Scientist: The starting design is a 63-residue minibinder against an F5/8 type C domain-containing protein from Pedobacter.

The target sequence is MKKTLLTAALVAALFSAKAQVFTETLGTVTANTKVADHDAAKGFANTGKLKFSGSAEVQMQGSSADKYSTATGSASGGANLRFANVAETDFVISGINTSNVNNPVVGFGILKGPNSSNGAELVVEYSTDGKTWFALKYPLLPTGEGTGLVWNYRETSAVPKAEKLSIRFRQTGNFVVFRVDDIAIVSKG

The starting binder is SDDEDKDENAEEAKKMIAAGSSRKEVAVFYARRNYERDMKHMGGRDPKDIEKEYEYDLAQIAA

In silico complex, binder last:
Amino acid sequence: MKKTLLTAALVAALFSAKAQVFTETLGTVTANTKVADHDAAKGFANTGKLKFSGSAEVQMQGSSADKYSTATGSASGGANLRFANVAETDFVISGINTSNVNNPVVGFGILKGPNSSNGAELVVEYSTDGKTWFALKYPLLPTGEGTGLVWNYRETSAVPKAEKLSIRFRQTGNFVVFRVDDIAIVSKG
Amino acid sequence: SDDEDKDENAEEAKKMIAAGSSRKEVAVFYARRNYERDMKHMGGRDPKDIEKEYEYDLAQIAA
Repeated sequence: MKKTLLTAALVAALFSAKAQVFTETLGTVTANTKVADHDAAKGFANTGKLKFSGSAEVQMQGSSADKYSTATGSASGGANLRFANVAETDFVISGINTSNVNNPVVGFGILKGPNSSNGAELVVEYSTDGKTWFALKYPLLPTGEGTGLVWNYRETSAVPKAEKLSIRFRQTGNFVVFRVDDIAIVSKG
Repeated sequence: SDDEDKDENAEEAKKMIAAGSSRKEVAVFYARRNYERDMKHMGGRDPKDIEKEYEYDLAQIAA
């Protein structure tokens, strides 16, 4: 059952150049929950394997319940991260090992509040030492009528191969609320 | 501080759960509290966008 499915998935991943290192679906919560508290409660899918920090909040409302508007994959639903419109609101995943991942990128679901934002206010960054952060690029979100409050899928430019990689999502402005879900390391082969 | 407001919301949510409120009802409570806080602390946001975010949250909970 679960173990049998995991074994079959591992074999399939060995024959696929696009195997993911991890996917973080954020689990579920019943209350708006601080990242540190969710991690302490073992609520992240990857709690114990990875470390989670930041001032973004884990919420159930605003869920990624359906397919992302620009991708063929499925949204996890459940909890998501809310980034308030306060500069330097962030979320960090640490302890990622990409040393054996071919052409790794960060995949993620993203929702912006207002129609007028192109999403540039939410930056995605990496670090290999926890001190120096480097920006990753991803395609900006569409603007205009009907573009707000819609979940989109994005993949970043390449991250390095590293034994200890951290990924940070960071709010840079005071205008746009963002939601993020389904954060993954994706091998582009 | 935002931490003090979050503590008050958590206490009320605990009371709701103890009284038999469903997960959806607690989610509606939090959506309302998010809306109230966002209206008090808009930053550079337009109030109409805050209203739309609230209605979006309610719609997602109902689905």

How does it sit?

Colleague: All three helices and a loop touch the target. In helix 1, Asp3 and Lys6 form salt bridges with target Lys34 and Glu57. In helix 2, Tyr30 rests on target Ala31 and Asn32, Asn34 hydrogen-bonds to target Asn32 and Gln59, and Asp38 pairs with target Arg82. The following loop reaches target Asn85, Asn174, Phe175 and Val177. In helix 3, Tyr56 lies against target Leu111 and Leu149, and Asp57 pairs with target Arg179. These structures are predictions, and every binding outcome comes from scoring their interfaces, with nothing measured.

Scientist: What happens with K6Y+N34R?

Colleague: Predicted affinity falls sharply, and no reliable pose emerges. Tyrosine cannot replace binder Lys6's salt bridge with target Glu57, and arginine is much longer than the asparagine that bonds to target Asn32 and Gln59. Either could be responsible.

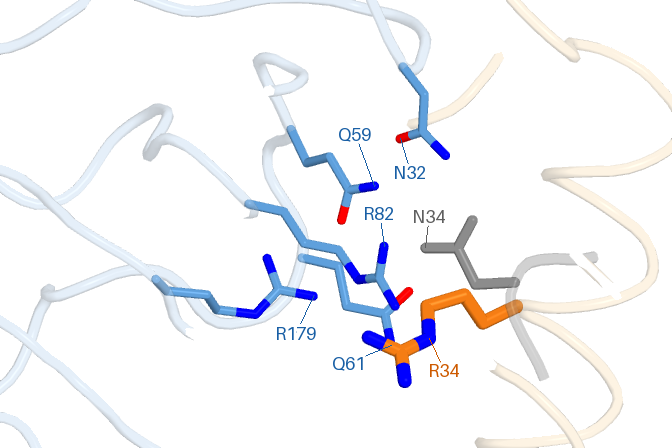
N34R near target Asn32, Gln59 and Arg82, with the old side chain gray, the new one orange and target residues blue. The close-ups each come from a single predicted structure, whose polar contacts are dashed; some don't hold up in repeat predictions, and the text doesn't count them.

Scientist: And D49I+D57T, in helix 3?

Colleague: This mutant is a far poorer predicted binder, and its placement is uncertain. Binder Asp49 lies against target Pro114, while Asp57 touches target Gln61 and pairs with Arg179. Removing acids near an arginine-rich surface may be costly, though the mutations cannot be judged separately.

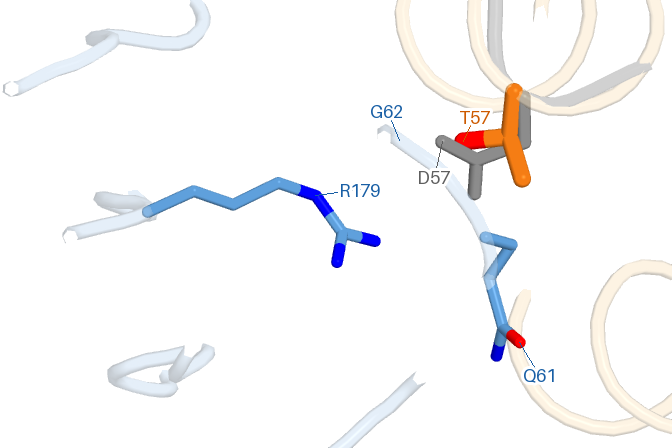
D57T laid onto the earlier pose, with target Gln61, Gly62 and Arg179.

Scientist: What about H41N?

Colleague: It is predicted to bind better and becomes the incumbent. Neither histidine nor asparagine at this binder loop position touches the target consistently, so contacts don't explain the gain. Asparagine might suit the loop's shape.

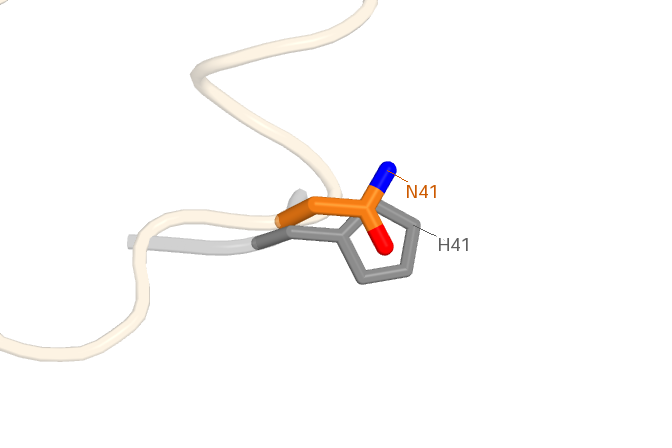
H41N, with no target residue close enough to draw.

Scientist: How does D49M+Y56Q compare with that incumbent?

Colleague: It is far inferior by the score, with no dependable pose. Binder Tyr56 covers target Gly62, Leu111 and Leu149 and hydrogen-bonds to Trp151. Glutamine lacks a broad ring to lay over those leucines, a plausible cause, but methionine also replaces the aspartate beside target Pro114.

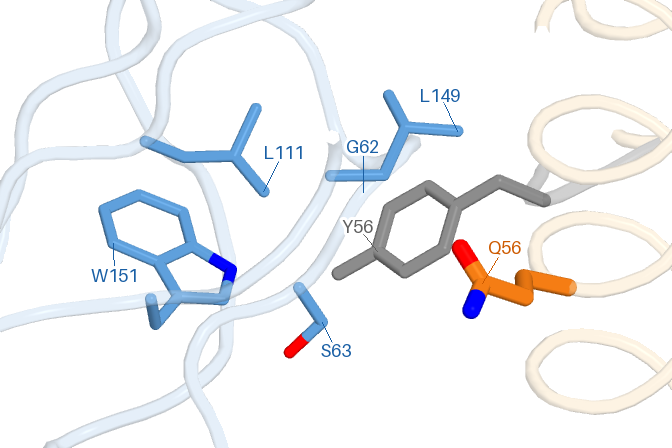
Y56Q with target Leu111, Leu149 and Trp151.

Scientist: Suppose the mutations are R23K+E53A?

Colleague: Predicted affinity decreases. Binder Arg23, in helix 2, only grazes target Met60, and lysine makes no lasting contact. In the incumbent, Glu53 of helix 3 pairs with target Arg82 and Arg179 and leans on Leu149, whereas alanine merely brushes that leucine. The lost salt bridges are the likelier cause, and the mutant trails even though binder Arg45 gains a hydrogen bond to target Asn85.

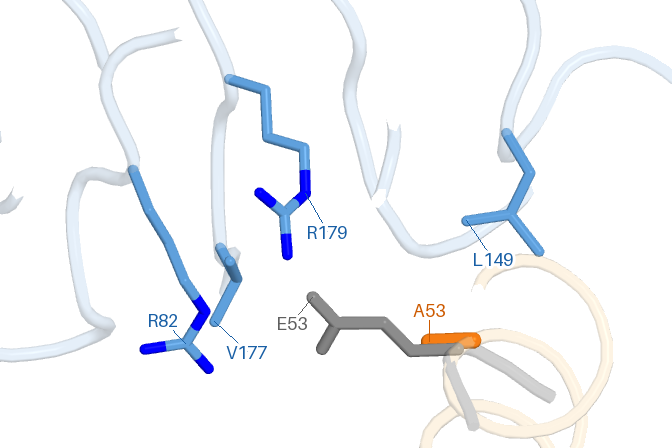
E53A with target Arg82, Leu149 and Arg179.

Scientist: What does D3E+K6R do in helix 1?

Colleague: Predicted affinity rises, so both mutations are carried forward. In the H41N design, binder Asp3 has no stable contact and Lys6 only skims target Lys34. Now Glu3 forms a salt bridge with that lysine, while Arg6 lies along it, despite their like charges, and pairs with target Glu57. Binder Arg45 also bonds to target Asn85. Longer side chains may reach their partners more easily, but neither mutation can take sole credit.

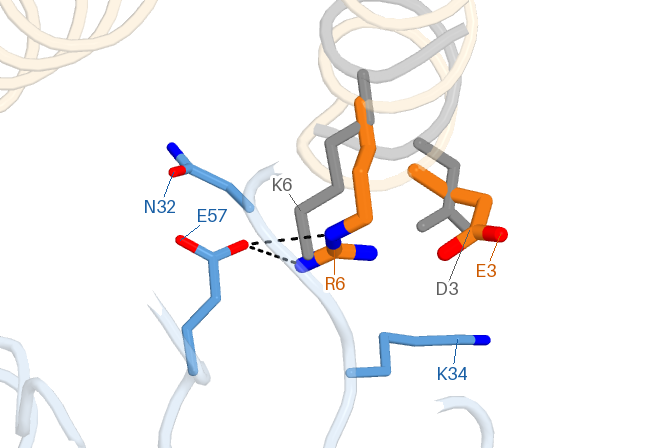
D3E+K6R with target Asn32, Lys34 and Glu57.

Scientist: Does K52R change anything?

Colleague: Predicted affinity is essentially unchanged, and the incumbent stays. Lysine and arginine at this helix 3 position both just brush target Leu149, which offers no charge to pair with.

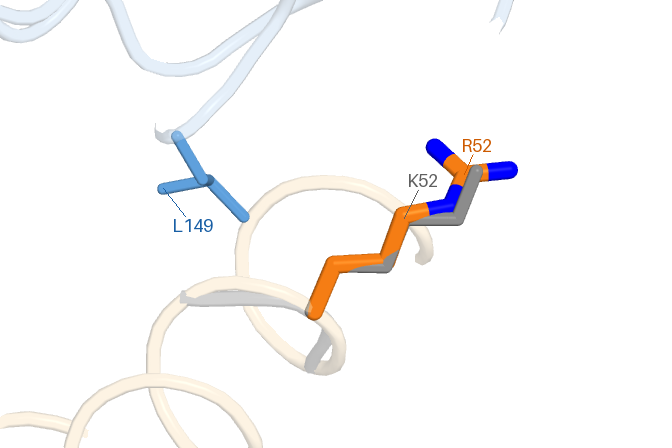
K52R beside target Leu149.

Scientist: What comes of Y56F+D57W?

Colleague: The mutant is predicted to bind much worse and cannot be placed with confidence. Phenylalanine keeps binder Tyr56's ring but lacks the hydroxyl, and the tyrosine hydrogen-bonds to target Trp151 and the Gly62 backbone. Tryptophan puts a bulky, neutral ring where Asp57 pairs with target Arg179. Lost polar bonds, crowding or both could explain it.

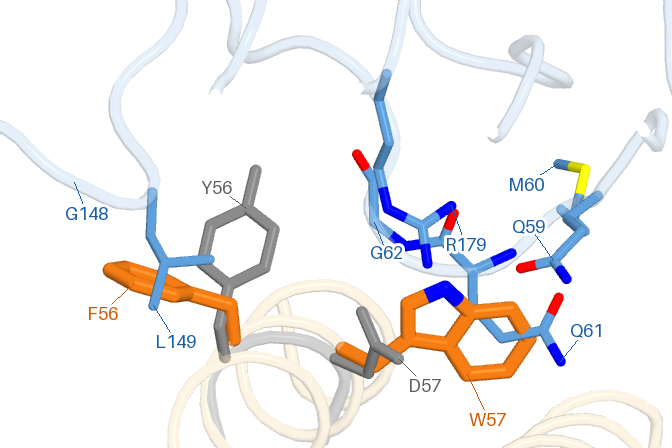
Y56F+D57W laid onto the earlier pose, with target Gln61, Gly62, Leu149 and Arg179.

Scientist: And A27L, in helix 2?

Colleague: Predicted affinity falls steeply. Binder Ala27 lightly touches target Gln61, but with leucine the pose shifts and this position has no consistent contact. I infer that the original arrangement leaves too little room for a larger side chain.

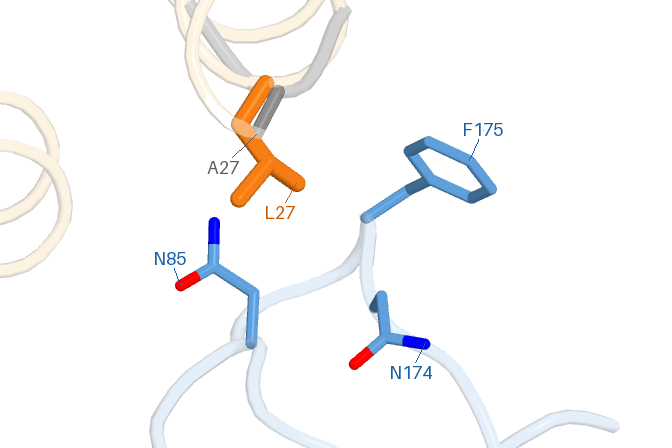
A27L with the old binder laid onto the mutant's pose, alongside target Asn85, Asn174 and Phe175.

Scientist: How does Y30R fare?

Colleague: It makes a much poorer predicted binder, without a trustworthy pose. Binder Tyr30 lays its ring on target Ala31 and Asn32. A flexible, charged arginine probably cannot supply the same flat packing surface.

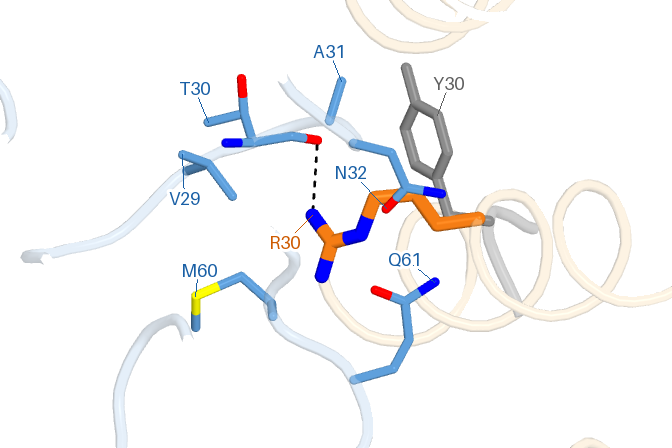
Y30R with target Thr30, Ala31, Asn32 and Gln61.

Scientist: What about N34S+D57R?

Colleague: Predicted affinity decreases greatly, and the docking is unresolved. Serine may be too short to reproduce binder Asn34's bonds to target Asn32 and Gln59. Arginine at 57 would face target Arg179 with a like charge, replacing an attraction. Both explanations are reasonable, and neither is isolated.

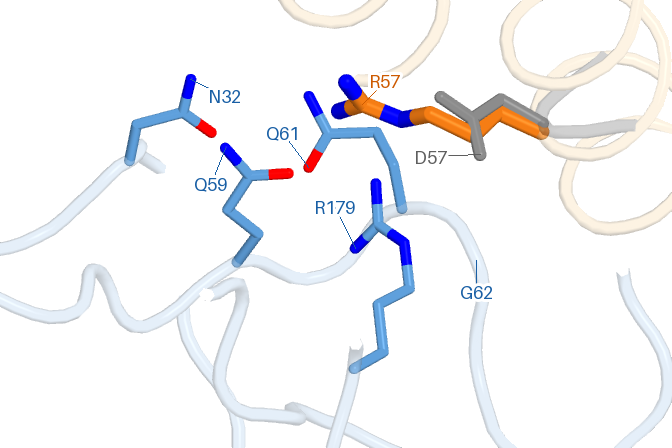
D57R laid onto the earlier pose, with target Gln59, Gln61 and Arg179.

Scientist: And A31K+G44E?

Colleague: By the score it is greatly inferior, with no settled pose. Binder Ala31, in helix 2, just touches target Gln61, so lysine may crowd that spot. In the loop, Gly44 makes a backbone-to-backbone hydrogen bond with target Asn174. Glycine permits backbone angles that glutamate disfavors, so that mutation might distort the loop.

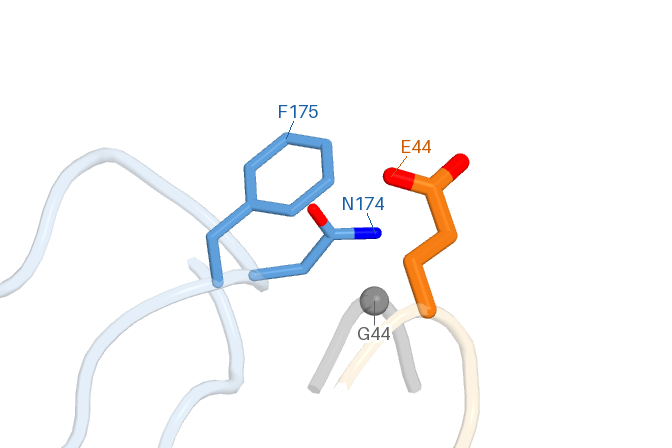
G44E laid onto the earlier pose, beside target Asn174 and Phe175.

Scientist: What happens with R45K, in the same loop?

Colleague: It is predicted to bind far worse. Binder Arg45 hydrogen-bonds to target Asn85 and nestles against Asn85, Phe175 and Val177, despite nearby Arg82. Lysine keeps only the Phe175 contact. Binder Met42, Gly44 and Tyr56 also lose their hydrogen bonds to target Asn85, Asn174 and Trp151, respectively. New helix 1 contacts, including binder Asp7 pairing with target Lys34, don't compensate. Since the charge is unchanged, arginine's flat, hydrogen-bonding tip appears to be what anchors the loop.

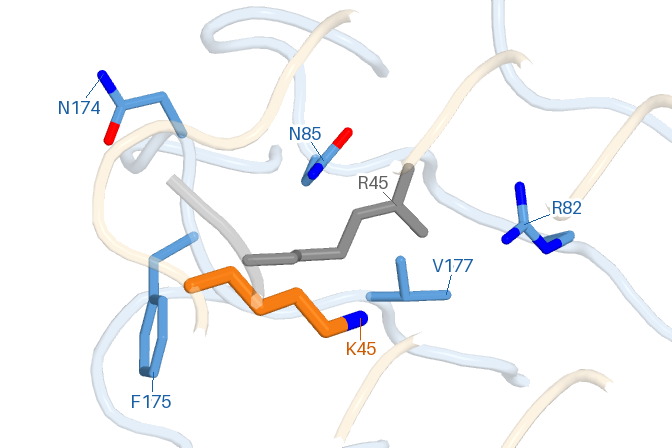
R45K with target Arg82, Asn85, Phe175 and Val177.

Scientist: How about E3K+D38N?

Colleague: Predicted affinity falls a long way, and no convincing pose is found. Binder Glu3 pairs with target Lys34, and Asp38 with target Arg82. The mutant reverses the first charge and neutralizes the second, so it probably forfeits both attractions.

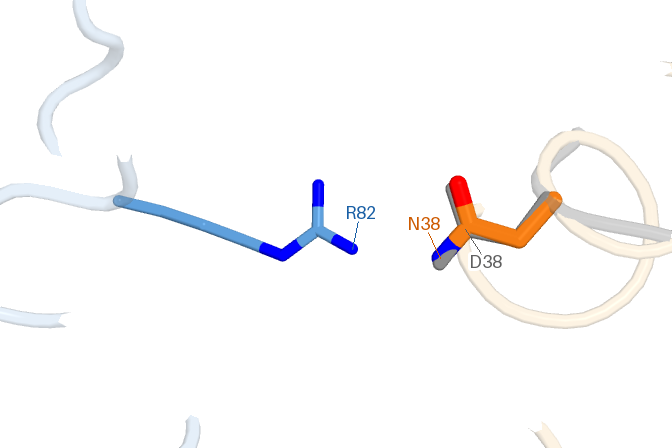
D38N laid onto the earlier pose, beside target Arg82.

Scientist: What does E3D+Y30F give?

Colleague: A better predicted binder, which takes over as incumbent. The restored binder Asp3 keeps the salt bridge with target Lys34, and Phe30 rests on target Ala31 and Asn32 as tyrosine does. Binder Arg6 gains packing against target Asn32 and Gln60 against target Gly62, while Tyr56 loses its bond to target Trp151. The hydroxyl at 30 and the extra length at 3 seem dispensable, though which mutation brings the gain is unclear.

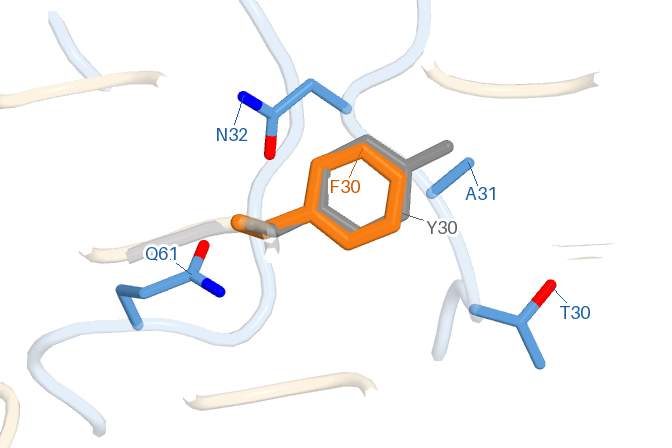
Y30F with target Thr30, Ala31, Asn32 and Gln61.

Scientist: And R6K+Y56H?

Colleague: That is inferior by the score. Binder Arg6 lies along target Asn32, Thr33 and Lys34 and pairs with Glu57, whereas lysine holds no steady contact. Histidine at 56 still touches target Leu149 and bonds to its backbone, but loses Leu111. Binder Arg45's bond to target Asn85 disappears too. Reduced packing at either mutated site could account for the decline.

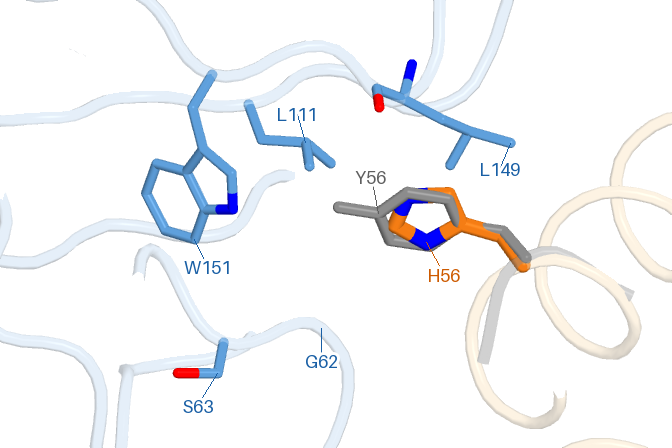
Y56H with target Leu111, Leu149 and Trp151.

Scientist: Which design comes out best overall?

Colleague: The one carrying K6R+Y30F+H41N, with position 3 back to aspartate. It is predicted to bind far better than the start, and its modelled interface is confident.

Its sequence is SDDEDRDENAEEAKKMIAAGSSRKEVAVFFARRNYERDMKNMGGRDPKDIEKEYEYDLAQIAA

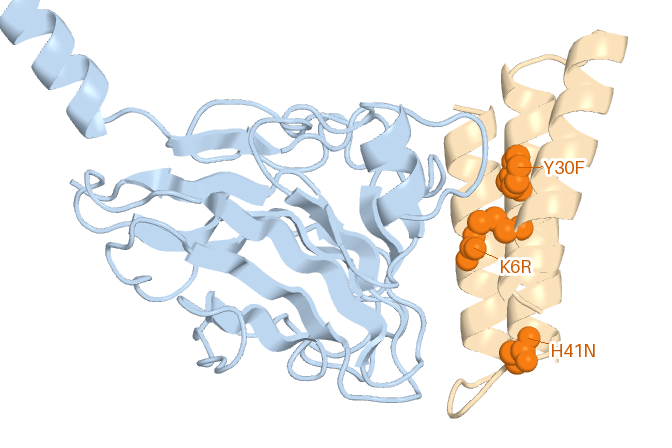
The whole final complex, with the target pale blue, the binder pale orange and side chains that differ from the start as orange spheres.

Scientist: So what does this target want from a binder?

Colleague: The predictions favor acids facing its basic residues: aspartate or glutamate at binder position 3 for target Lys34, Asp38 for target Arg82, and Glu53 for target Arg82 and Arg179. Binder Asp57 also seems worth keeping, although in the final model it only packs against target Gln61. Opposite target Glu57, they favor arginine at 6, joined in that model by binder Arg37.

They also favor particular shapes: an aromatic ring at 30 over target Ala31 and Asn32, tyrosine at 56 over target Leu111 and Leu149, and asparagine at 34 for target Asn32 and Gln59. The binder loop does best with Asn41, Gly44 and Arg45, that arginine fitting against target Asn85, Phe175 and Val177.

The clearest things to avoid are leucine's bulk at binder position 27, arginine at 30 and lysine at 45, each tested alone. Removing or reversing the interface acids also looks unfavorable, but that advice, like the preferences at 6, 34, 44 and 56, rests on paired mutations and is less certain.